# Mutations in a minibinder against carboxymuconolactone decarboxylase

The target, carboxymuconolactone decarboxylase from Actinomycetes: MAHIDLGVDEALNPGIRGLMRFRPETAKPLNALAEALLRAPNSLPAGERELIAAYVSALNECQFCRDSHSAFAAAQLDEGMTLVRQVRADLDTAPVSEKLRALLRIAAATRESGLKVTIDLVDRARAHGATDVEIHDTVLIAAAFSMFNRYVDGLGTLALDDPDGYDESARRIVEHGYTDSV

The starting 65-residue minibinder: SMTEEERQAKVEELEILVQELQQAYNAVKDDKDAEDPEEKEEMLKKLRRKVINAYDDLFIYKYPN

Here is the predicted structure of the unmutated complex.
């Protein structure tokens, strides 16, 4: 149960959904940011960008964002949830490209503190073919999801243990994105 | 290419759908005489997903970017 009265049934409006109903004026820009980072054209595939979001959310121990974005990543990765679980369990041994591994290390550093992103981390990502835009977006996704994680958890919102529900949300996000209506 | 009138009509449609699905969910939840607790829980799970989906659609149409 959230720390504040959201004015909705939280079982029917779990996680960020209850917050979106509570304050539509902040929900709009937050959804637009998620759309720009996770759905817009990018040389990083959408599944890999969602994996960065899921990884940061797992490190921050945000159940709702971890499970949501794990399902969203899995729906857009050939290896599905198996790869997502491997990355969450041990990045060093997960079967990701060396480019993606280097970007995930940048994301982990960003999540801890932006000052932890060293030139050595950046140079290693470049050595494996990461572009400036890919590095930029990795840092920004990590920062944005740390914000989302703190928002959702800081207000004590409900996180359901409902894998089928997260899979349904994944299908809808893949089809419509975060802002598609009009 | 949706017009403002079409968007408002969709919002009204979805508000009704949300209300109907929420009522159906509450009716199953509040049924103290259900014979099969596992069947009740599975029905609640299905109805919850329908309510969540309808709210997601409603939000997008009601607050366009």
């Amino acid at each position: 149960m959230a720390h504040i009265d959201l004015g909705v049934d939280e079982a029917l409006n779990p996680g960020i959904r209850g917050l979106m109903r509570f304050r539509p004026e902040t929900a709009k820009p937050l959804n637009a940011l998620a759309e720009a980072l996770l759905r817009a054209p990018n040389s990083l595939p959408a599944g890999e960008r969602e994996l960065i979001a899921a990884y940061v959310s797992a490190l921050n121990e945000c159940q709702f964002c971890r499970d949501s974005h794990s399902a969203f990543a899995a729906a857009q990765l050939d290896e599905g949830m198996t790869l997502v679980r491997q990355v969450r369990a041990d990045l060093d041994t997960a079967p990701v490209s060396e480019k993606l591994r280097a970007l995930l290390r940048i994301a982990a550093a960003t999540r801890e503190s932006g000052l932890k992103v060293t030139i050595d981390l950046v140079d290693r990502a470049r050595a494996h073919g990461a572009t400036d835009v890919e590095i930029h977006d990795t840092v920004l996704i990590a920062a944005a999801f740390s914000m989302f994680n703190r928002y959702v958890d800081g207000l004590g919102t409900l996180a359901l243990d409902d894998p089928d529900g997260y899979d349904e949300s994944a299908r809808r996000i893949v089809e419509h994105g975060y802002t598609d209506s009009v | 290419s949706m017009t403002e009138e079409e968007r408002q009509a969709k919002v009204e449609e979805l508000e009704i759908l949300v209300q109907e699905l929420q009522q159906a969910y509450n009716a199953v939840k509040d049924d103290k005489d259900a014979e099969d607790p596992e069947e009740k829980e599975e029905m609640l799970k299905k109805l919850r997903r329908k309510v969540i989906n309808a709210y997601d659609d409603l939000f997008i149409y009601k607050y366009p970017n």

The binder meets the target mainly through its second helix. The site includes a loop bearing L12 and P14, a helical stretch from R17 to N31, an acidic patch around D162 and E168, nearby R172, and the tail from Y178 to V182.

All structures and binding outcomes here are computational predictions, and none has been measured experimentally. Each mutant is made from and compared with the reference, the best design so far. Mutated positions are the binder's, and the residues they contact are the target's.

## Y25W and N53K

Y25, in the first helix, rests on L12. N53, in the second, hydrogen-bonds to E168 and makes a backbone hydrogen bond with R172. The pair is strongly disfavored by the calculation, which finds no reliable complex. Tryptophan may crowd L12, or lysine may be repelled by R172.

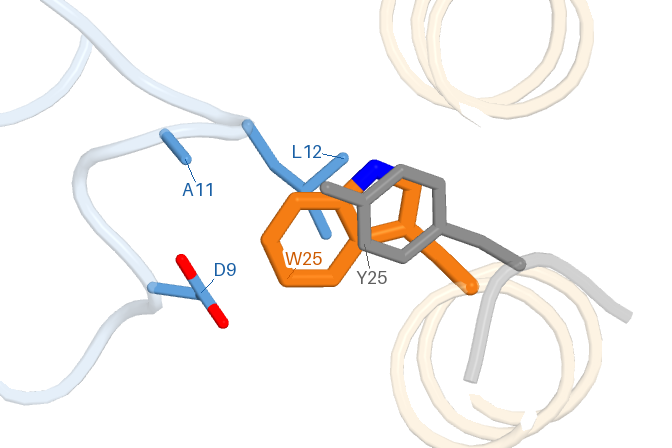
Y25W beside target D9, A11 and L12, with the old side chain gray, the new one orange and the target's residues blue. Here and below, any dashes link polar atoms that lie close in one sampled model; a bond that most other predictions lack is treated as absent in the text.

## N53Q

Glutamine lengthens the amide that links position 53 to E168 and R172. Predicted binding is reduced. Q53 loses both hydrogen bonds and only grazes R172, while contacts elsewhere shift. The extra methylene probably puts the amide out of register.

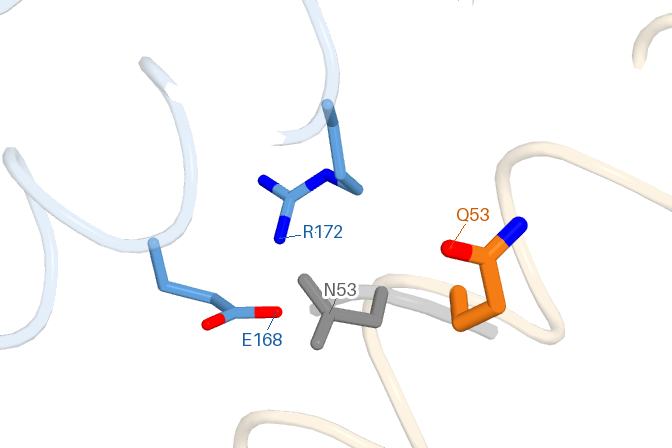
N53Q beside target E168 and R172.

## N53Q and Y63R

The same glutamine comes with arginine at Y63, whose ring lies against P24 and K28. This mutant ranks far lower, with no dependable binding mode. Since N53Q alone keeps a pose, arginine appears to add harm, perhaps by bringing positive charge near K28.

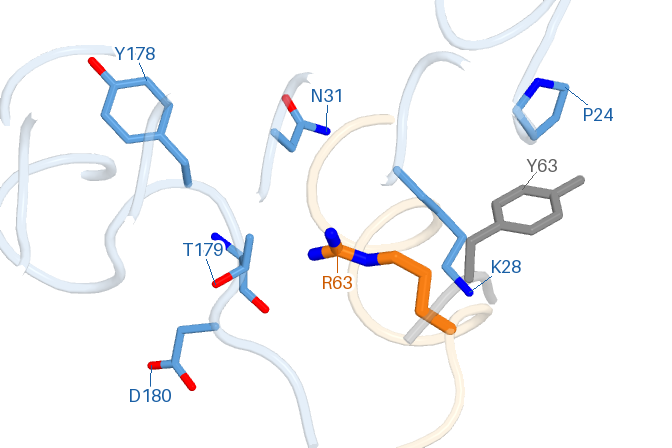
Y63R, laid onto the reference pose, near target P24, K28 and N31.

## R48G and N65P

R48 touches L12 and L160 and forms a salt bridge with D162, while the terminal N65 touches T179. Together the mutations are expected to hurt greatly, and the complex becomes uncertain. Glycine removes both packing and charge and tends to loosen helices, although proline may share the blame.

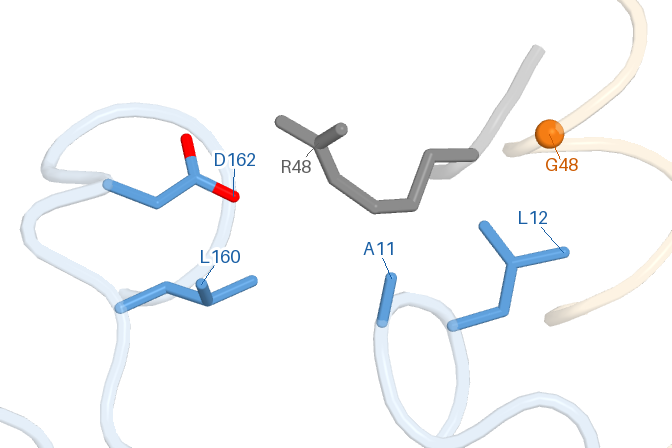
R48G among target A11, L12, L160 and D162.

## Y55E and D56S

Y55 contacts N13 and R21, hydrogen-bonding to the latter, and D56 pairs with R17. Predicted binding falls sharply, and no convincing pose remains. Losing the salt bridge is a plausible cause, but its effect cannot be separated from that of Y55E.

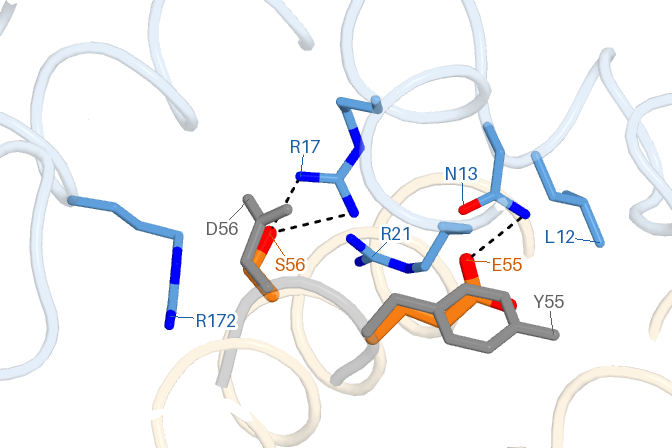
Y55E and D56S near target N13, R17 and R21.

## I60K and Y63V

I60 lies against D180 and S181, and Y63 against P24 and K28. The calculation heavily disfavors this mutant and cannot place it with confidence. Valine may be too short to reach P24, and lysine may fit the tail poorly despite the nearby aspartate.

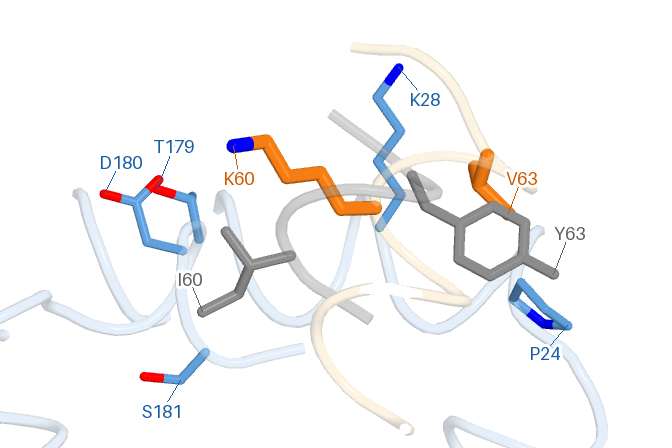
I60K and Y63V with target P24, K28, D180 and S181.

## Y55F

Phenylalanine removes the hydroxyl from Y55, which hydrogen-bonds to R21. Predicted binding is essentially unchanged, and the reference stays. The ring still touches N13 and R21, and binder R49 gains a salt bridge with D164. The lost hydrogen bond seems dispensable.

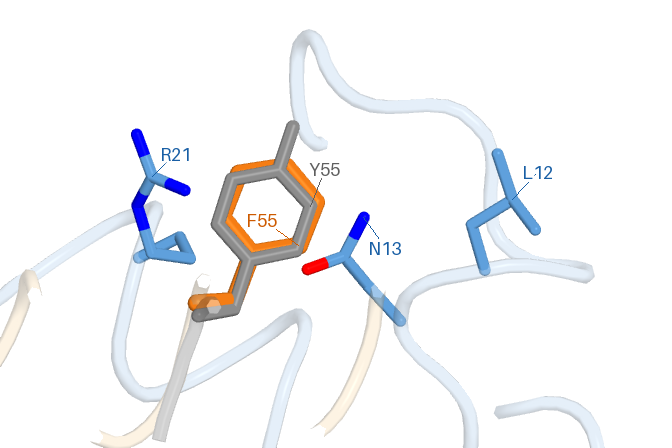
Y55F beside target L12, N13 and R21.

## Y63W and N65K

Y63 contacts both P24 and K28, and N65 touches T179. Replacing them is predicted to impair binding. W63 retains only P24, while K65 keeps T179 and adds a salt bridge with D180. An ion pair at a presumably mobile chain end may be too weak to offset a poorer ring fit.

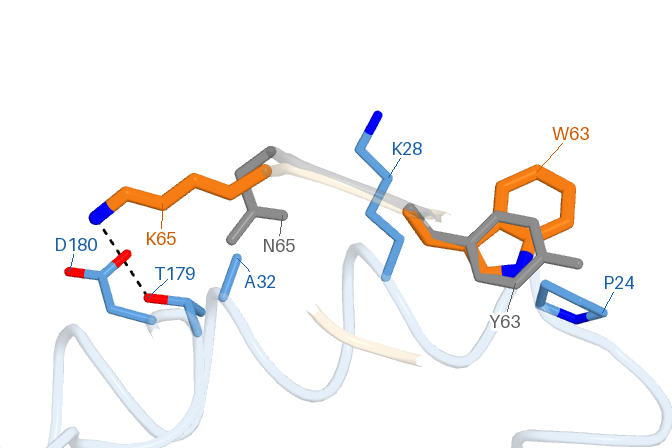
Y63W and N65K near target P24, K28, T179 and D180.

## I52L

I52 sits against P14 and R17, and leucine moves its branch point outward by one carbon. The mutant ranks much lower and has no trustworthy pose. Both side chains are hydrophobic and of equal size, so shape probably matters here.

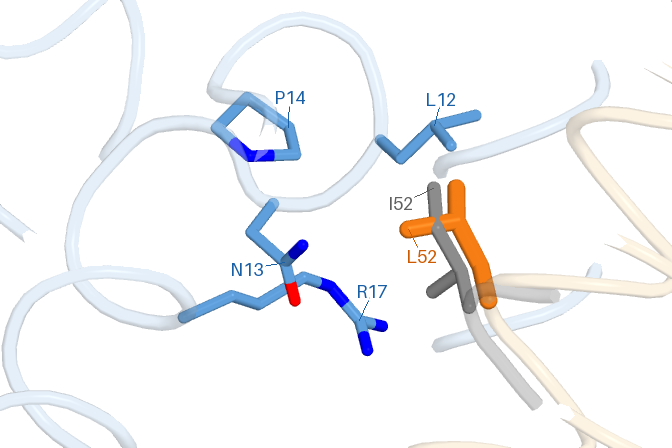
I52L against target L12, N13, P14 and R17.

## Y55K and P64L

Y55 touches N13 and R21, and P64, at the end of the second helix, makes a backbone hydrogen bond with K28. Predicted binding is improved, and this mutant becomes the reference.

K55 makes only a backbone hydrogen bond with R21, while L64 lies against K28 and N31. Binder I52, D56 and F59 gain packing with L12, R17 and R21 respectively, and Y63 loses K28. Leucine may supply useful nonpolar surface and a more regular helix end, though this comparison cannot divide the credit.

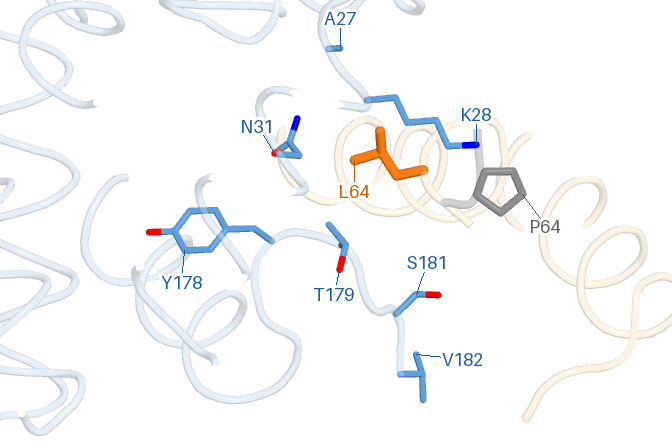
P64L near target A27, K28 and N31.

## I60H

In the new reference, I60 touches D180. With histidine, the design ranks about the same, and the mutation is not kept. H60 contacts T179 and D180 and hydrogen-bonds to their backbone, but binder R48 loses L160 and R49 loses E168. Gains and losses may cancel.

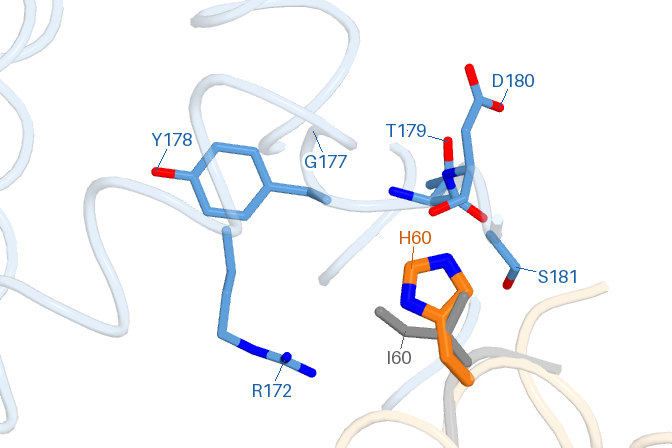
I60H beside target T179, D180 and S181.

## L64P

Proline returns in place of the leucine that contacts K28 and N31, while K55 stays. This is expected to hurt severely, and no reliable complex emerges. Proline was tolerated alongside Y55, so the K55 design appears to depend on its leucine.

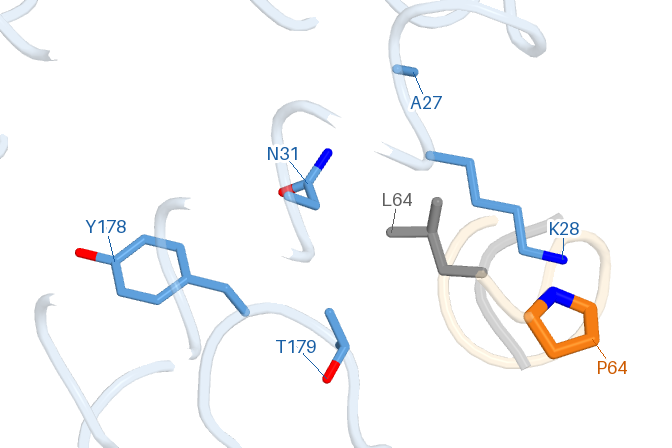
L64P, laid onto the reference pose, near target K28 and N31.

## L64R and N65D

L64 rests on K28 and N31, whereas N65 only brushes T179 and D180. The charged pair is strongly disfavored by the calculation, leaving the pose unresolved. Either new residue could meet a like charge: arginine at K28, or aspartate at D180.

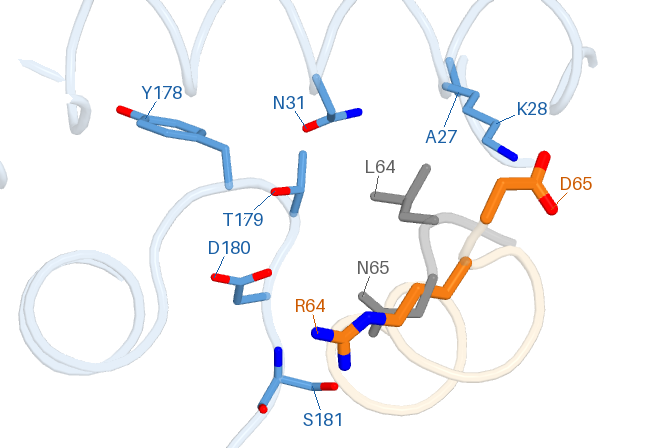
L64R and N65D, laid onto the reference pose, near target K28, N31 and D180.

## E12A and L64P

Binder E12, in the first helix, has no steady target contact, while L64 touches K28 and N31. Predicted binding is greatly reduced, without a credible pose. L64P does this on its own, so little can be learned about the alanine.

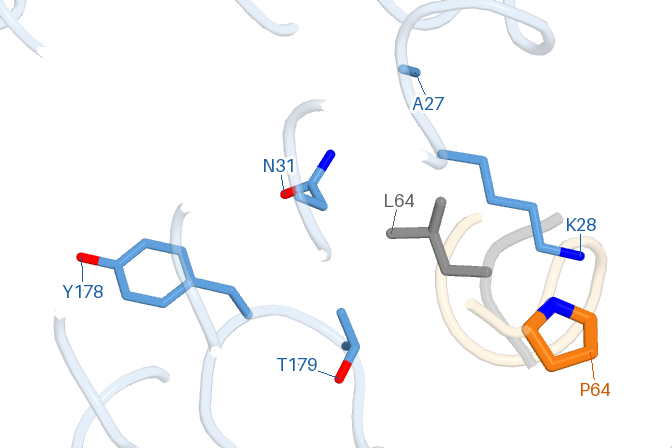
L64P, overlaid on the reference pose, with target A27, K28 and N31.

## Y61Q

Y61, in the second helix, makes only glancing contact with V182. Glutamine is expected to help, and it joins K55 and L64 in the reference. Q61 hydrogen-bonds to S181. A flexible amide probably suits the polar tail better than a large ring with little to rest on.

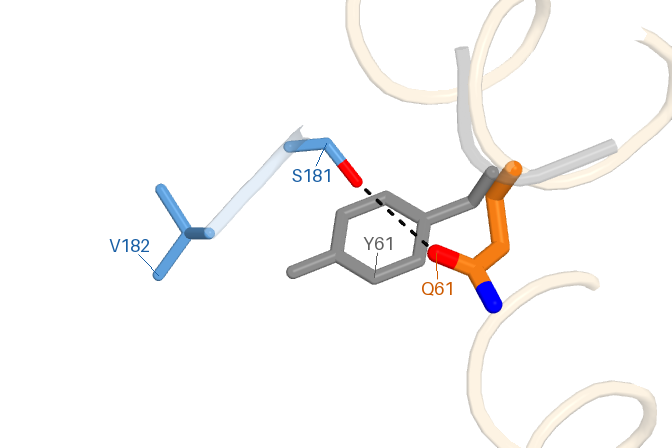
Y61Q beside target S181 and V182.

## L64P with Q61 present

Proline again replaces the leucine against K28 and N31, now in the Q61 design. The mutant ranks far lower and cannot be placed reliably. The hydrogen bond to S181 apparently does not make up for losing leucine.

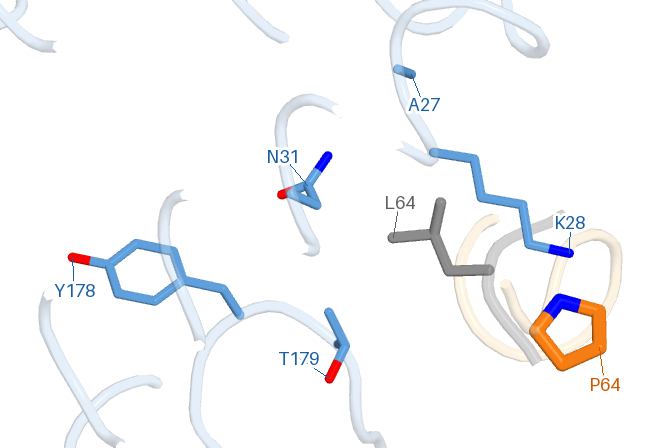
L64P, laid onto the reference pose, near target K28, N31 and T179.

## K10L and N53L

K10, in the first helix, has no steady target contact, while N53 hydrogen-bonds with E168 and R172. The pair is favored by the calculation, and both mutations enter the reference.

L10 also makes no steady contact. L53 lies against E168 without the hydrogen bonds, and binder D57 loses its salt bridge with R172. These contacts do not readily explain the gain. Leucine may cover the aliphatic part of E168 or stabilize either helix, and neither mutation is tested alone.

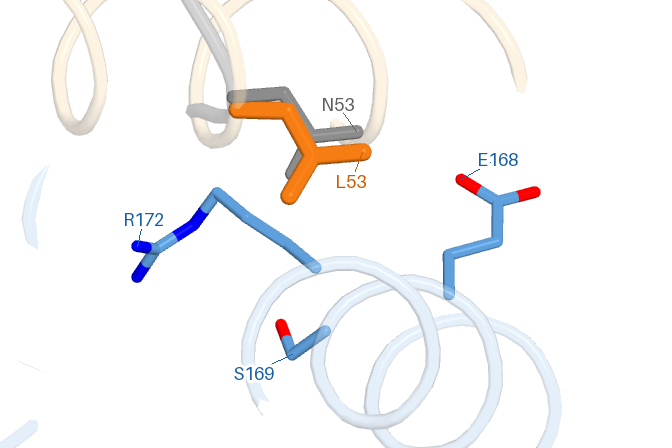
N53L beside target E168, S169 and R172.

## L53V and D56E

L53 touches E168, and D56 forms salt bridges with R17, R21 and R172. Changing both is predicted to impair binding, so the reference stands. V53 contacts E168 and R172, and binder D57 regains its bridge with R172, but R49 loses E168. E56 keeps R17 and R172 while losing R21. Aspartate may fit the arginine cluster better, or valine may weaken the helix.

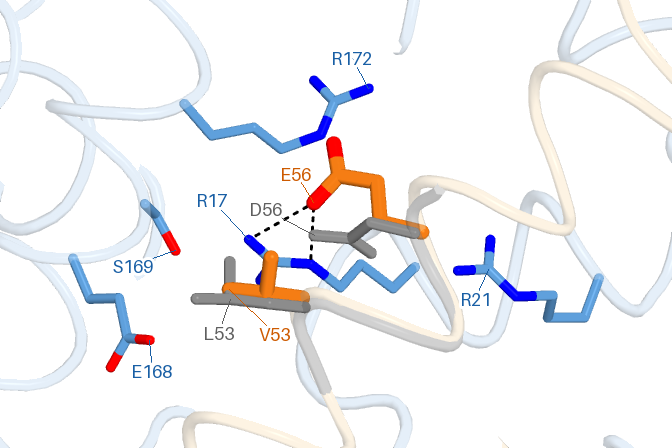
L53V and D56E among target R17, R21, E168 and R172.

## What the target wants from a binder

The best design carries K10L, N53L, Y55K, Y61Q and P64L. It ranks far higher than the start, and its interface is predicted with confidence.

Final sequence: SMTEEERQALVEELEILVQELQQAYNAVKDDKDAEDPEEKEEMLKKLRRKVILAKDDLFIQKYLN

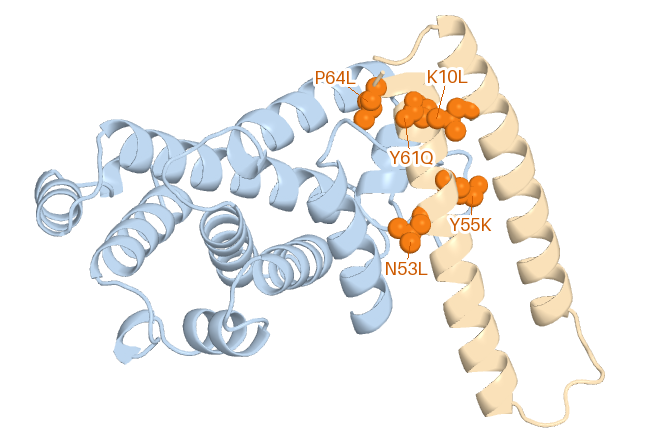
The final complex, with the target pale blue, the binder pale orange and the side chains that differ from the start as orange spheres.

The predictions favor a helix that combines nonpolar packing with well-placed charges. Binder Y25, R48, V51 and I52 gather around target L12, and position 52 prefers isoleucine to leucine. Binder R48 and R49 pair with target D162, and the short acid D56 serves three target arginines. Binder F59 covers target M20, R21, P24 and A27, with Y63 also on P24, although the roles of these two rings are not tested in isolation.

The calculation favors leucine at binder position 64, against target K28 and N31, and glutamine at 61, facing S181. Leucine at 53 is favored at least in company with L10. Position 55 can do without its hydroxyl, and position 60 accepts isoleucine or histidine.

The clearest changes to avoid are I52L, N53Q and, once K55 is present, proline at 64. Removing R48 or D56, replacing Y63 and placing positive charge near target K28 are also disfavored, though only as parts of double mutants.